Scientist: The target is YcfA, with this sequence: MKSISGKEFAKILEQNGWQLLRINGSHHIYGKPNNPARISVPIHGNQALKPGLLRYFLKVANLTDNDL

The starting nanobody, numbered sequentially along the chain, is: QVQLQESGGGLVQAGGSLRLSCAASGSISSFNAVGWYRQAPGKEREFVAAIILDDYTDYADSVKGRFTISRDNAKNTVYLQMNSLKPEDTAVYYCAVQGRGPRSNVYWGQGTQVTVSS

A model of the two together, with the target as the first chain:
């Protein structure tokens, strides 16, 4: 699995129809219109997301490694 | 195909409580997210609460501290406990789930009416 930052993943989410709903501290909360799912992305400069957390986010977003 | 059926709506006085249920015809643990929306007459449907993969919960600001979303995977049921109800909470409440697979895969119930009288 590729290593990417929260900032990079947030851009991938936006390219796939997810919208920034709000910022809560270091976490940027993403959602889709008429969709109950939420993705809370920690953004710390260029720091990479932990692989387990990225895997969790991909599942919620219905994305795969091919989308990174 | 997923079928969702809401229940537990009704008429209640301001300050009262109701518990809504949403029964699913499939395993609810196989969904990425489950949640509740509501629509008052003349308004757009709005987000109320959601649970994402049993871990993360989110609430609309207008209901935080008064409403609690929960789920029982063994019963394939999602609940919305609504306390300290206000007339402004009057709406049709809809259960919604995001399944896995195609990106348009959100399923909706038919709704249950909640009416809060002053």
């Amino acid at each position: 699995m590729k290593s990417i930052s929260g900032k990079e993943f947030a851009k991938i989410l936006e390219q796939n129809g997810w919208q920034l709903l709000r910022i809560n501290g270091s976490h940027h909360i993403y959602g889709k219109p008429n969709n109950p799912a939420r993705i809370s992305v920690p953004i710390h400069g260029n720091q990479a997301l932990k692989p387990g957390l990225l895997r969790y986010f991909l599942k919620v977003a219905n994305l795969t490694d091919n989308d990174l | 195909q997923v079928q969702l059926q809401e229940s537990g709506g009704g008429l209640v006085q301001a300050g009262g409580s109701l518990r809504l249920s949403c029964a699913a015809s499939g395993s609810i643990s196989s969904f990425n997210a489950v949640g509740w929306y509501r629509q008052a007459p003349g308004k757009e449907r709005e987000f109320v609460a959601a649970i994402i993969l049993d871990d993360y919960t989110d609430y609309a600001d207008s209901v935080k501290g008064r409403f609690t979303i929960s789920r029982d995977n063994a019963k394939n049921t999602v609940y919305l406990q609504m306390n300290s109800l206000k007339p402004e909470d009057t709406a049709v409440y809809y259960c919604a789930v995001q399944g896995r697979g195609p990106r348009s895969n959100v399923y909706w119930g038919q709704g249950t009416q909640v009416t809060v009288s002053s």

Colleague: All the structures and binding effects we discuss are computed predictions, and none is an experimental measurement.

Scientist: The first mutant has phenylalanine in place of the binder's Asn32, threonine for Gly99 and lysine for Arg100. Asn32 in CDR1 touches target Val60 and hydrogen-bonds to Asn62 and the Lys59 backbone. In CDR3, Gly99's backbone bonds to target Asn62, and Arg100 lies against the like-charged target Lys59. What happens?

Colleague: It is a far poorer predicted binder, with no reliable placement on the target. Phenylalanine cannot make asparagine's side-chain hydrogen bonds, but any of the swaps could be responsible.

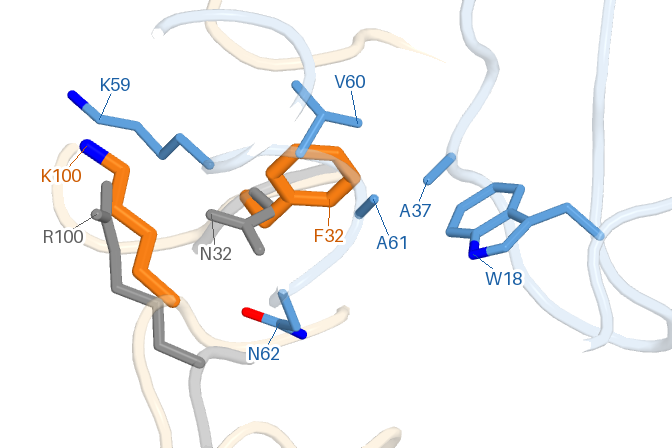
Phe32 and Lys100 near target Lys59, Val60 and Asn62, with old side chains gray, new ones orange and target residues blue. Here and below, any dashes link polar atoms that lie close in one sampled model; only those that persist from model to model count as bonds in the text.

Scientist: Back on the starting design, what about tryptophan in place of Arg103, a CDR3 residue that forms a salt bridge with target Asp67?

Colleague: That is predicted to weaken binding greatly, and the pose becomes uncertain. A neutral ring cannot replace the charge pair, and its bulk may be awkward too.

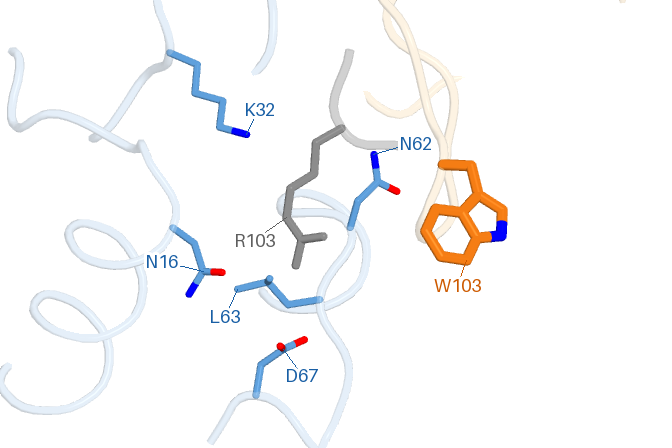
Tryptophan in place of Arg103, with target Asn62, Leu63 and Asp67.

Scientist: Next come tyrosine in place of Ile52, aspartate for Leu53 and serine for Gly99. In CDR2, Ile52 rests on target Ala37, Arg38 and Val60, and Leu53 on target Tyr56, Lys59 and Val60. Gly99 has its backbone bond to target Asn62.

Colleague: Predicted binding falls sharply, leaving no dependable pose. A large ring and a charge may fit poorly around the nonpolar target Val60, though the glycine swap could also matter.

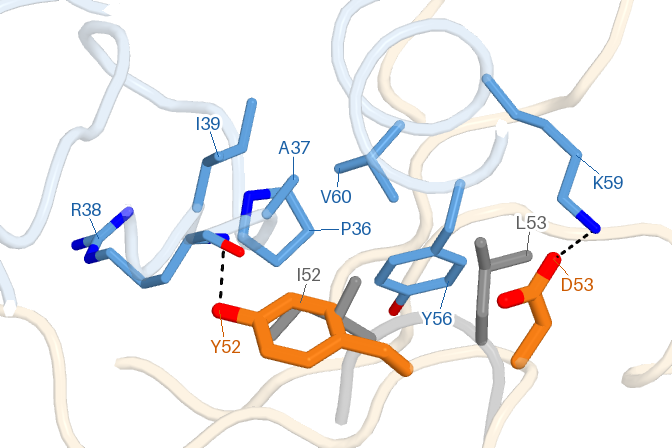
Tyr52 and Asp53 beside target Ala37, Arg38, Tyr56 and Val60.

Scientist: And valine in place of Asp55, which only grazes target Tyr56 from CDR2?

Colleague: Predicted binding is essentially unchanged, so the starting design remains the current lead. Valine makes no lasting contact, suggesting this position contributes little. Binder Asn32 loses its contacts while Gln98 and Ser104 gain hydrogen bonds to the target backbone, which may even out.

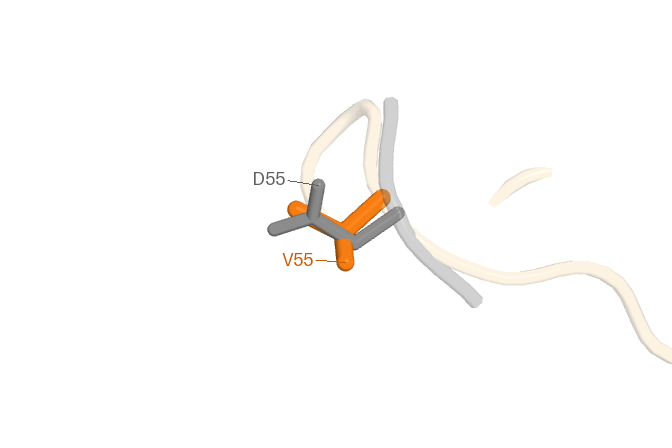
Valine in place of Asp55, with no target residue near enough to draw.

Scientist: What if leucine goes in place of Arg103, the partner of target Asp67?

Colleague: The mutant is a poorer predicted binder. Leucine finds no stable partner, and binder Arg100 leaves target Lys59. New contacts, including a hydrogen bond from binder Tyr56 to target Arg22, apparently don't compensate. Both swaps at 103 remove the salt bridge, so the charge probably helps in this design.

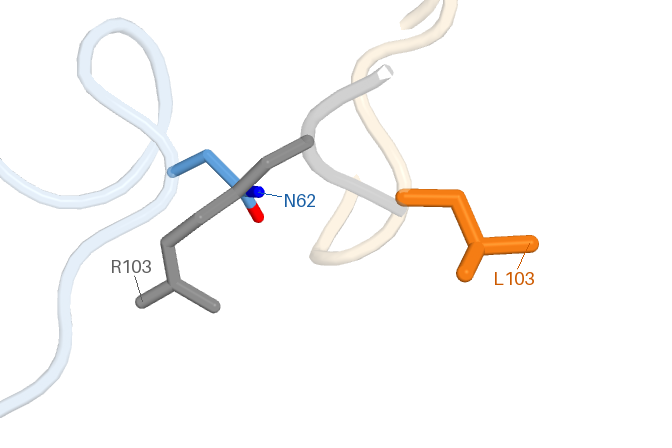
Leucine in place of Arg103, with target Asn62.

Scientist: Now take alanine in place of Asn32, proline for Val34 and glutamate for Asp55. Asn32 has its contacts with target Lys59, Val60 and Asn62, while Val34 just brushes target Pro36, and Asp55 target Tyr56.

Colleague: Together they are predicted to weaken binding severely, and no clear pose emerges. Proline could disrupt the strand following the CDR1 loop, and alanine gives up hydrogen bonds, but their effects can't be separated.

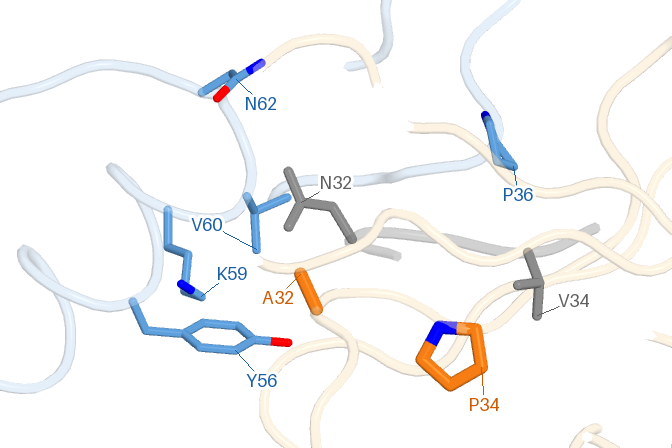
Ala32 and Pro34 near target Pro36, Lys59, Val60 and Asn62.

Scientist: How about tryptophan in place of the binder's Tyr56, which lies against target Arg38 from CDR2?

Colleague: This is predicted to strengthen binding, and it becomes the current lead. Tryptophan keeps the Arg38 contact and also reaches target Ile29, so the gain plausibly comes from covering more nonpolar surface on that strand. Elsewhere, binder Asn32 loses its hydrogen bonds and Ile52 leaves target Ala37, while binder Gln98 and Ser104 bond to the target backbone and Arg103's backbone bonds to target Asn62.

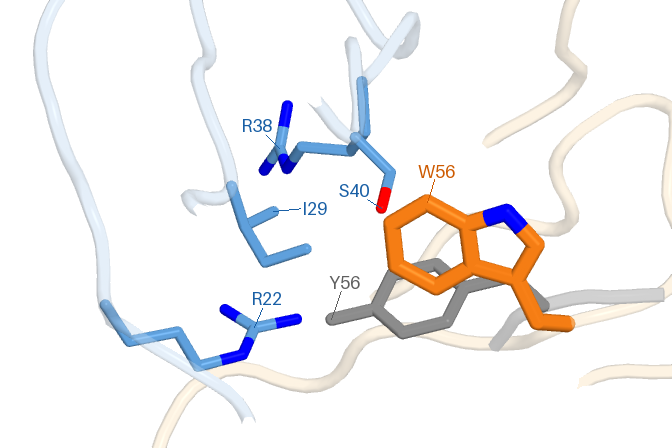
Tryptophan in place of binder Tyr56, with target Arg22, Ile29, Arg38 and Ser40.

Scientist: On that lead, consider alanine in place of Gly35, lysine for Asp58 and arginine for Ser104. Gly35 skims target Pro36, Asp58 in CDR2 forms salt bridges with target Arg22 and Arg38, and Ser104 in CDR3 bonds to the backbone of target Lys59.

Colleague: The result is a much poorer predicted binder that the model cannot place with confidence. Lysine would put a positive charge against those arginines, a likely penalty, though it isn't tested alone.

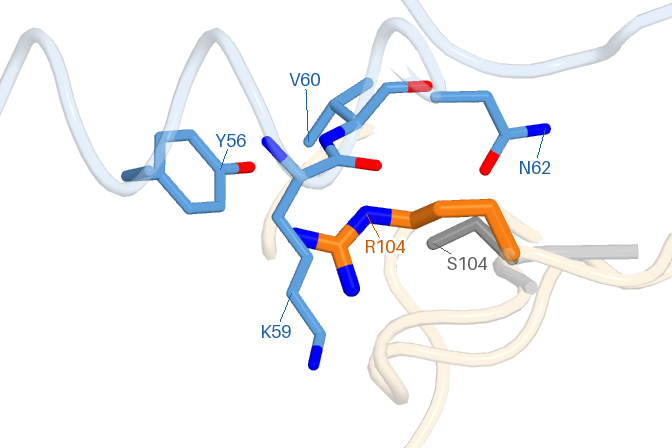
Arginine in place of Ser104, with target Tyr56, Lys59, Val60 and Asn62.

Scientist: What of tyrosine in place of both Asn32 and Ala33, with glutamate for Asp58? Asn32 now only grazes target Tyr56 and Val60, Ala33 sits on target Pro36 and Ala37, and Asp58 pairs with the target arginines.

Colleague: Predicted binding is far weaker, and the pose is unresolved. Glutamate keeps the charge, so that is insufficient to protect this combination. Its extra length, or a ring crowding the space alanine occupies, could be the trouble.

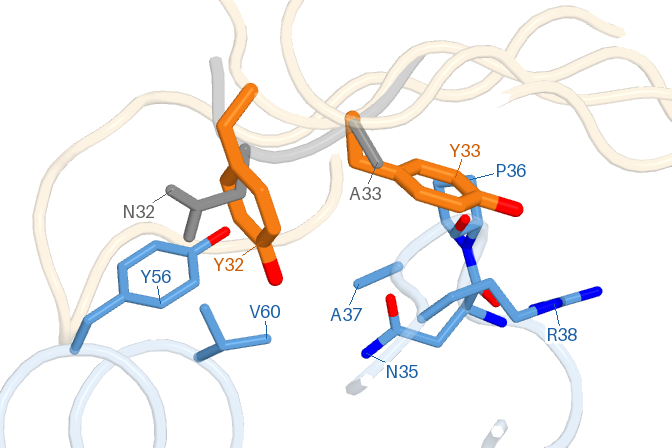
Tyr32 and Tyr33 near target Pro36, Ala37, Tyr56 and Val60.

Scientist: Another mutant puts arginine in place of Asn32, glycine for Ala96 and phenylalanine for Ser104. Asn32 lightly touches target Tyr56 and Val60, Ala96 at the base of CDR3 brushes target Pro36, and Ser104 bonds to target Lys59's backbone.

Colleague: These swaps are predicted to weaken binding substantially. Without a trustworthy pose, I can only suggest that arginine is unwelcome near target Lys59, or that phenylalanine costs a hydrogen bond while adding bulk.

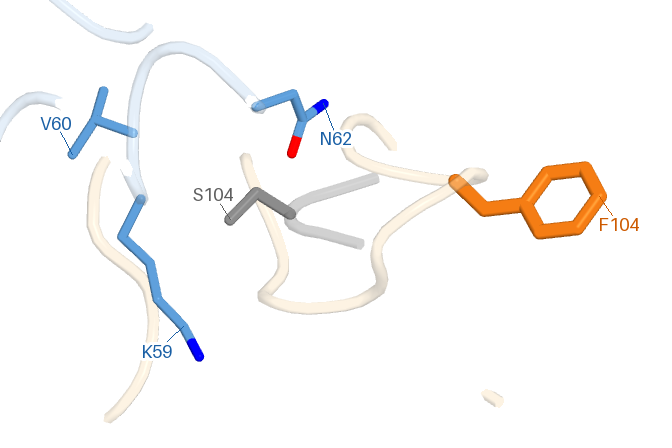
Phenylalanine in place of Ser104, with target Lys59, Val60 and Asn62.

Scientist: Then there is glutamine in place of Leu53, arginine for Gln98 and lysine for Gly101. Leu53 now just skims target Tyr56. In CDR3, Gln98 bonds to target Val60's backbone, and Gly101 has no regular partner.

Colleague: It is a far poorer predicted binder, with no settled position. Added positive charge near target Lys59 might be repelled, or losing glycine might restrict the loop.

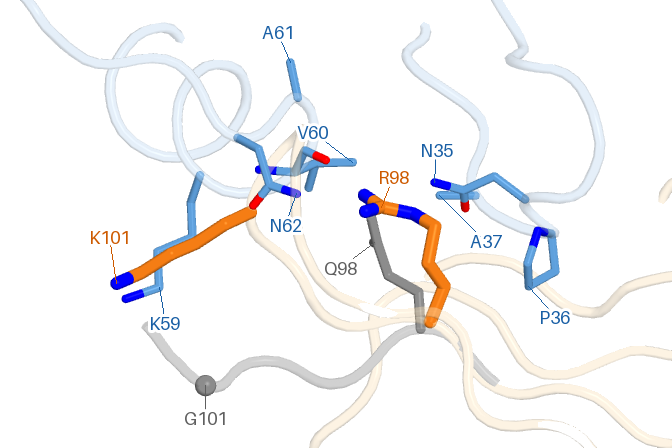
Arg98 and Lys101 near target Pro36, Lys59, Val60 and Asn62.

Scientist: Suppose proline goes in place of Ala33, phenylalanine for Trp56 and arginine for Ser104. Ala33 rests on target Pro36 and Ala37, Trp56 on target Ile29 and Arg38, and Ser104 bonds to target Lys59's backbone.

Colleague: Predicted binding drops steeply, and the model finds no convincing arrangement. Phenylalanine preserves an aromatic ring, so I would sooner suspect proline distorting CDR1 or arginine facing positive target residues, but that is inference.

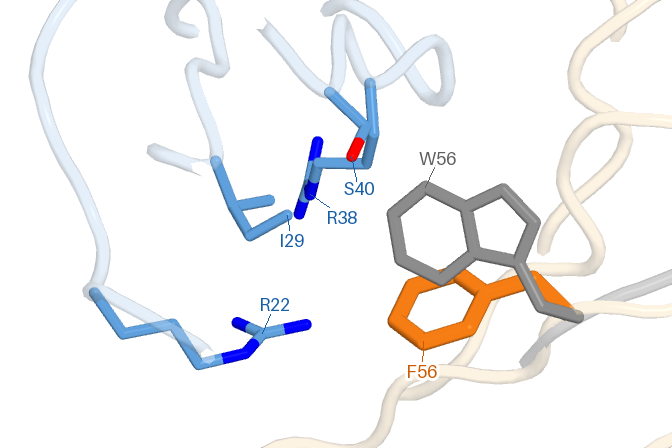
Phenylalanine in place of Trp56, with target Arg22, Ile29, Arg38 and Ser40.

Scientist: What about methionine in place of Ile52, asparagine for Asp54 and arginine for Pro102? Ile52 leans on target Arg38, while Asp54 in CDR2 and Pro102 in CDR3 make no consistent contact.

Colleague: This is a better predicted binder, and all three swaps carry into the current lead. Met52 touches target Ala37 as well as Arg38, Arg102 grazes target Asn62, and Asn54 stays free. Flexible methionine may fit the surface more closely, although no swap can take the credit individually.

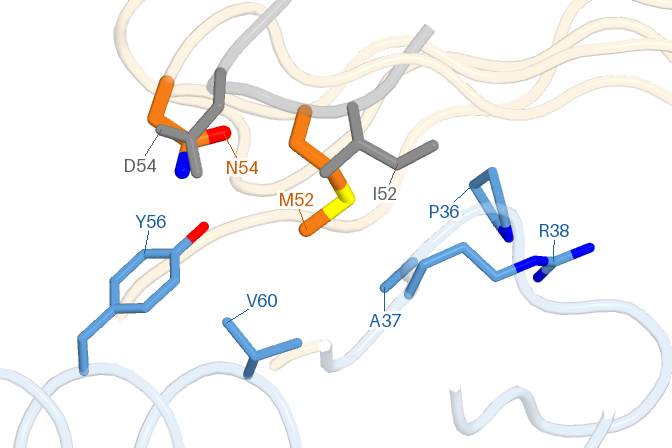
Met52 and Asn54 near target Ala37, Arg38, Tyr56 and Val60.

Scientist: From there, what does leucine do in place of Gly35, which sits just within reach of target Pro36?

Colleague: On its own it is predicted to weaken binding greatly, and no reliable pose remains. Probably there is little room for a side chain, either against target Pro36 or within the nanobody. That would also fit the earlier mutant with alanine here.

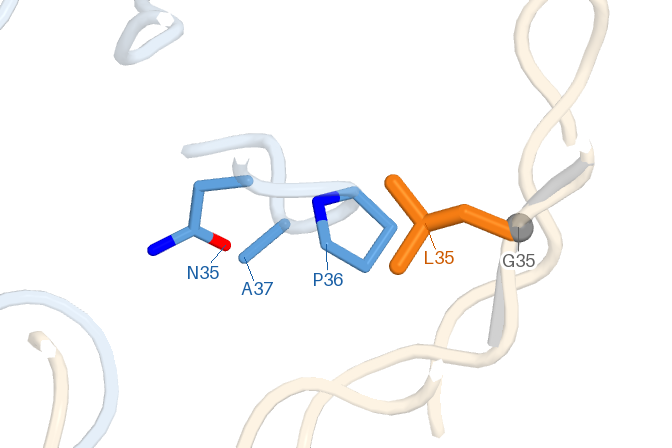
Leucine in place of Gly35, with target Asn35, Pro36 and Ala37.

Scientist: And valine in place of Gly35, threonine for Asp58 and isoleucine for Val106? Gly35 borders target Pro36, Asp58 pairs with target Arg22 and Arg38, and Val106 in CDR3 touches target Asn35 and Pro36.

Colleague: That gives a much poorer predicted binder whose placement is uncertain. Crowding at 35 and the loss of Asp58's negative charge are both plausible causes.

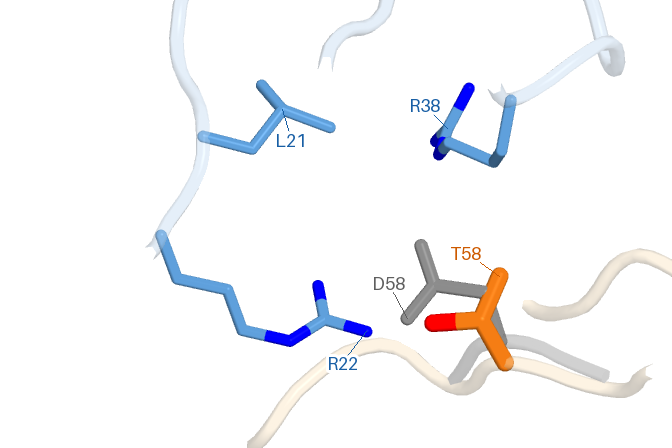
Threonine in place of Asp58, with target Leu21, Arg22 and Arg38.

Scientist: Now glutamine in place of Met52, methionine for Gln98 and serine for Arg102. Met52 lies on target Ala37 and Arg38, Gln98 bonds to target Val60's backbone, and Arg102 brushes target Asn62.

Colleague: Predicted binding stays about level, so the current lead stands. Gln52 keeps those contacts and bonds to the backbone of target Pro36 and Arg38. Met98 trades its hydrogen bond for packing against target Trp18, Asn35, Pro36 and Asn62, and Ser102's backbone bonds to that Asn62. Binder Asn32 regains its hydrogen bonds, but Ser104 loses its own and Tyr37 leaves target Pro36. Gains and losses may cancel.

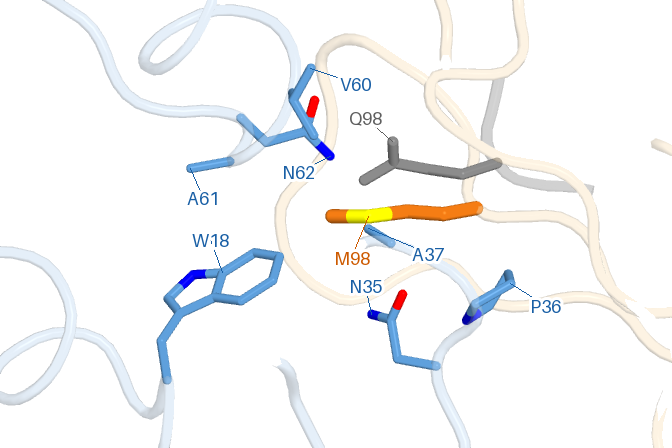
Methionine in place of Gln98, with target Trp18, Asn35, Pro36 and Asn62.

Scientist: What about methionine in place of Val34, phenylalanine for Trp56 and aspartate for Ser104? Val34 grazes target Pro36, Trp56 covers target Ile29 and Arg38, and Ser104 bonds to target Lys59's backbone.

Colleague: The combination is predicted to strengthen binding and becomes the current lead. Asp104 forms a salt bridge with target Lys32, Phe56 contacts target Ile29, Arg38 and Ser40, and Met34 still only skims target Pro36. Binder Met52 also reaches target Val60, and Asn54 meets target Tyr56. The new charge pair is an attractive explanation, though it isn't isolated. Phenylalanine is evidently tolerated here, which points to its companion swaps in the earlier mutant.

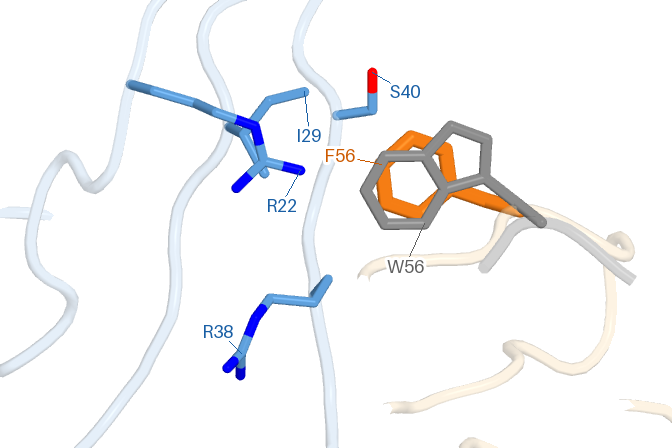
Phenylalanine in place of Trp56, with target Arg22, Ile29, Arg38 and Ser40.

Scientist: Which design is best overall?

Colleague: That last one, with Met34, Met52, Asn54, Phe56, Arg102 and Asp104. It is a far better predicted binder than the start, although its modelled interface is only moderately confident. Its sequence is: QVQLQESGGGLVQAGGSLRLSCAASGSISSFNAMGWYRQAPGKEREFVAAIMLNDFTDYADSVKGRFTISRDNAKNTVYLQMNSLKPEDTAVYYCAVQGRGRRDNVYWGQGTQVTVSS

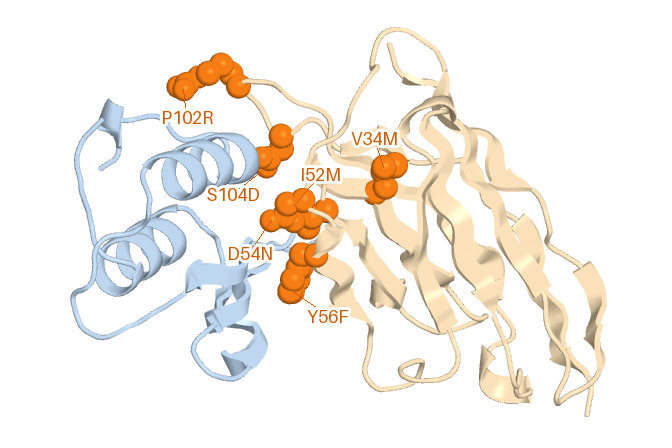
The final complex, with the target pale blue, the binder pale orange and side chains that differ from the start as orange spheres.

Scientist: So what does this target want from a binder?

Colleague: The predictions favor a close fit around the target loop from Asn34 to Arg38. Binder Ala33, Ala50, Ala96 and Val106 surround target Pro36, supported by framework Tyr37, with Phe47 against target Arg38 and Trp108 against target Asn34. They favor an aromatic ring at binder position 56 that reaches target Ile29 and Arg38, and a flexible side chain such as methionine at 52. Acidic residues suit the target's positive charges, with Asp58 facing Arg22 and Arg38, and Asp104 facing Lys32. Binder Gln98 and Arg102 add hydrogen bonds around target Val60 and Asn62.

The clearest things to avoid are bulk at binder Gly35 and hydrophobic swaps at Arg103, although its salt bridge is not evident in the final model. Proline at 33 or 34, replacing Asp58 and arginine at 104 also look unfavorable in the predictions, but that evidence comes only from combined swaps.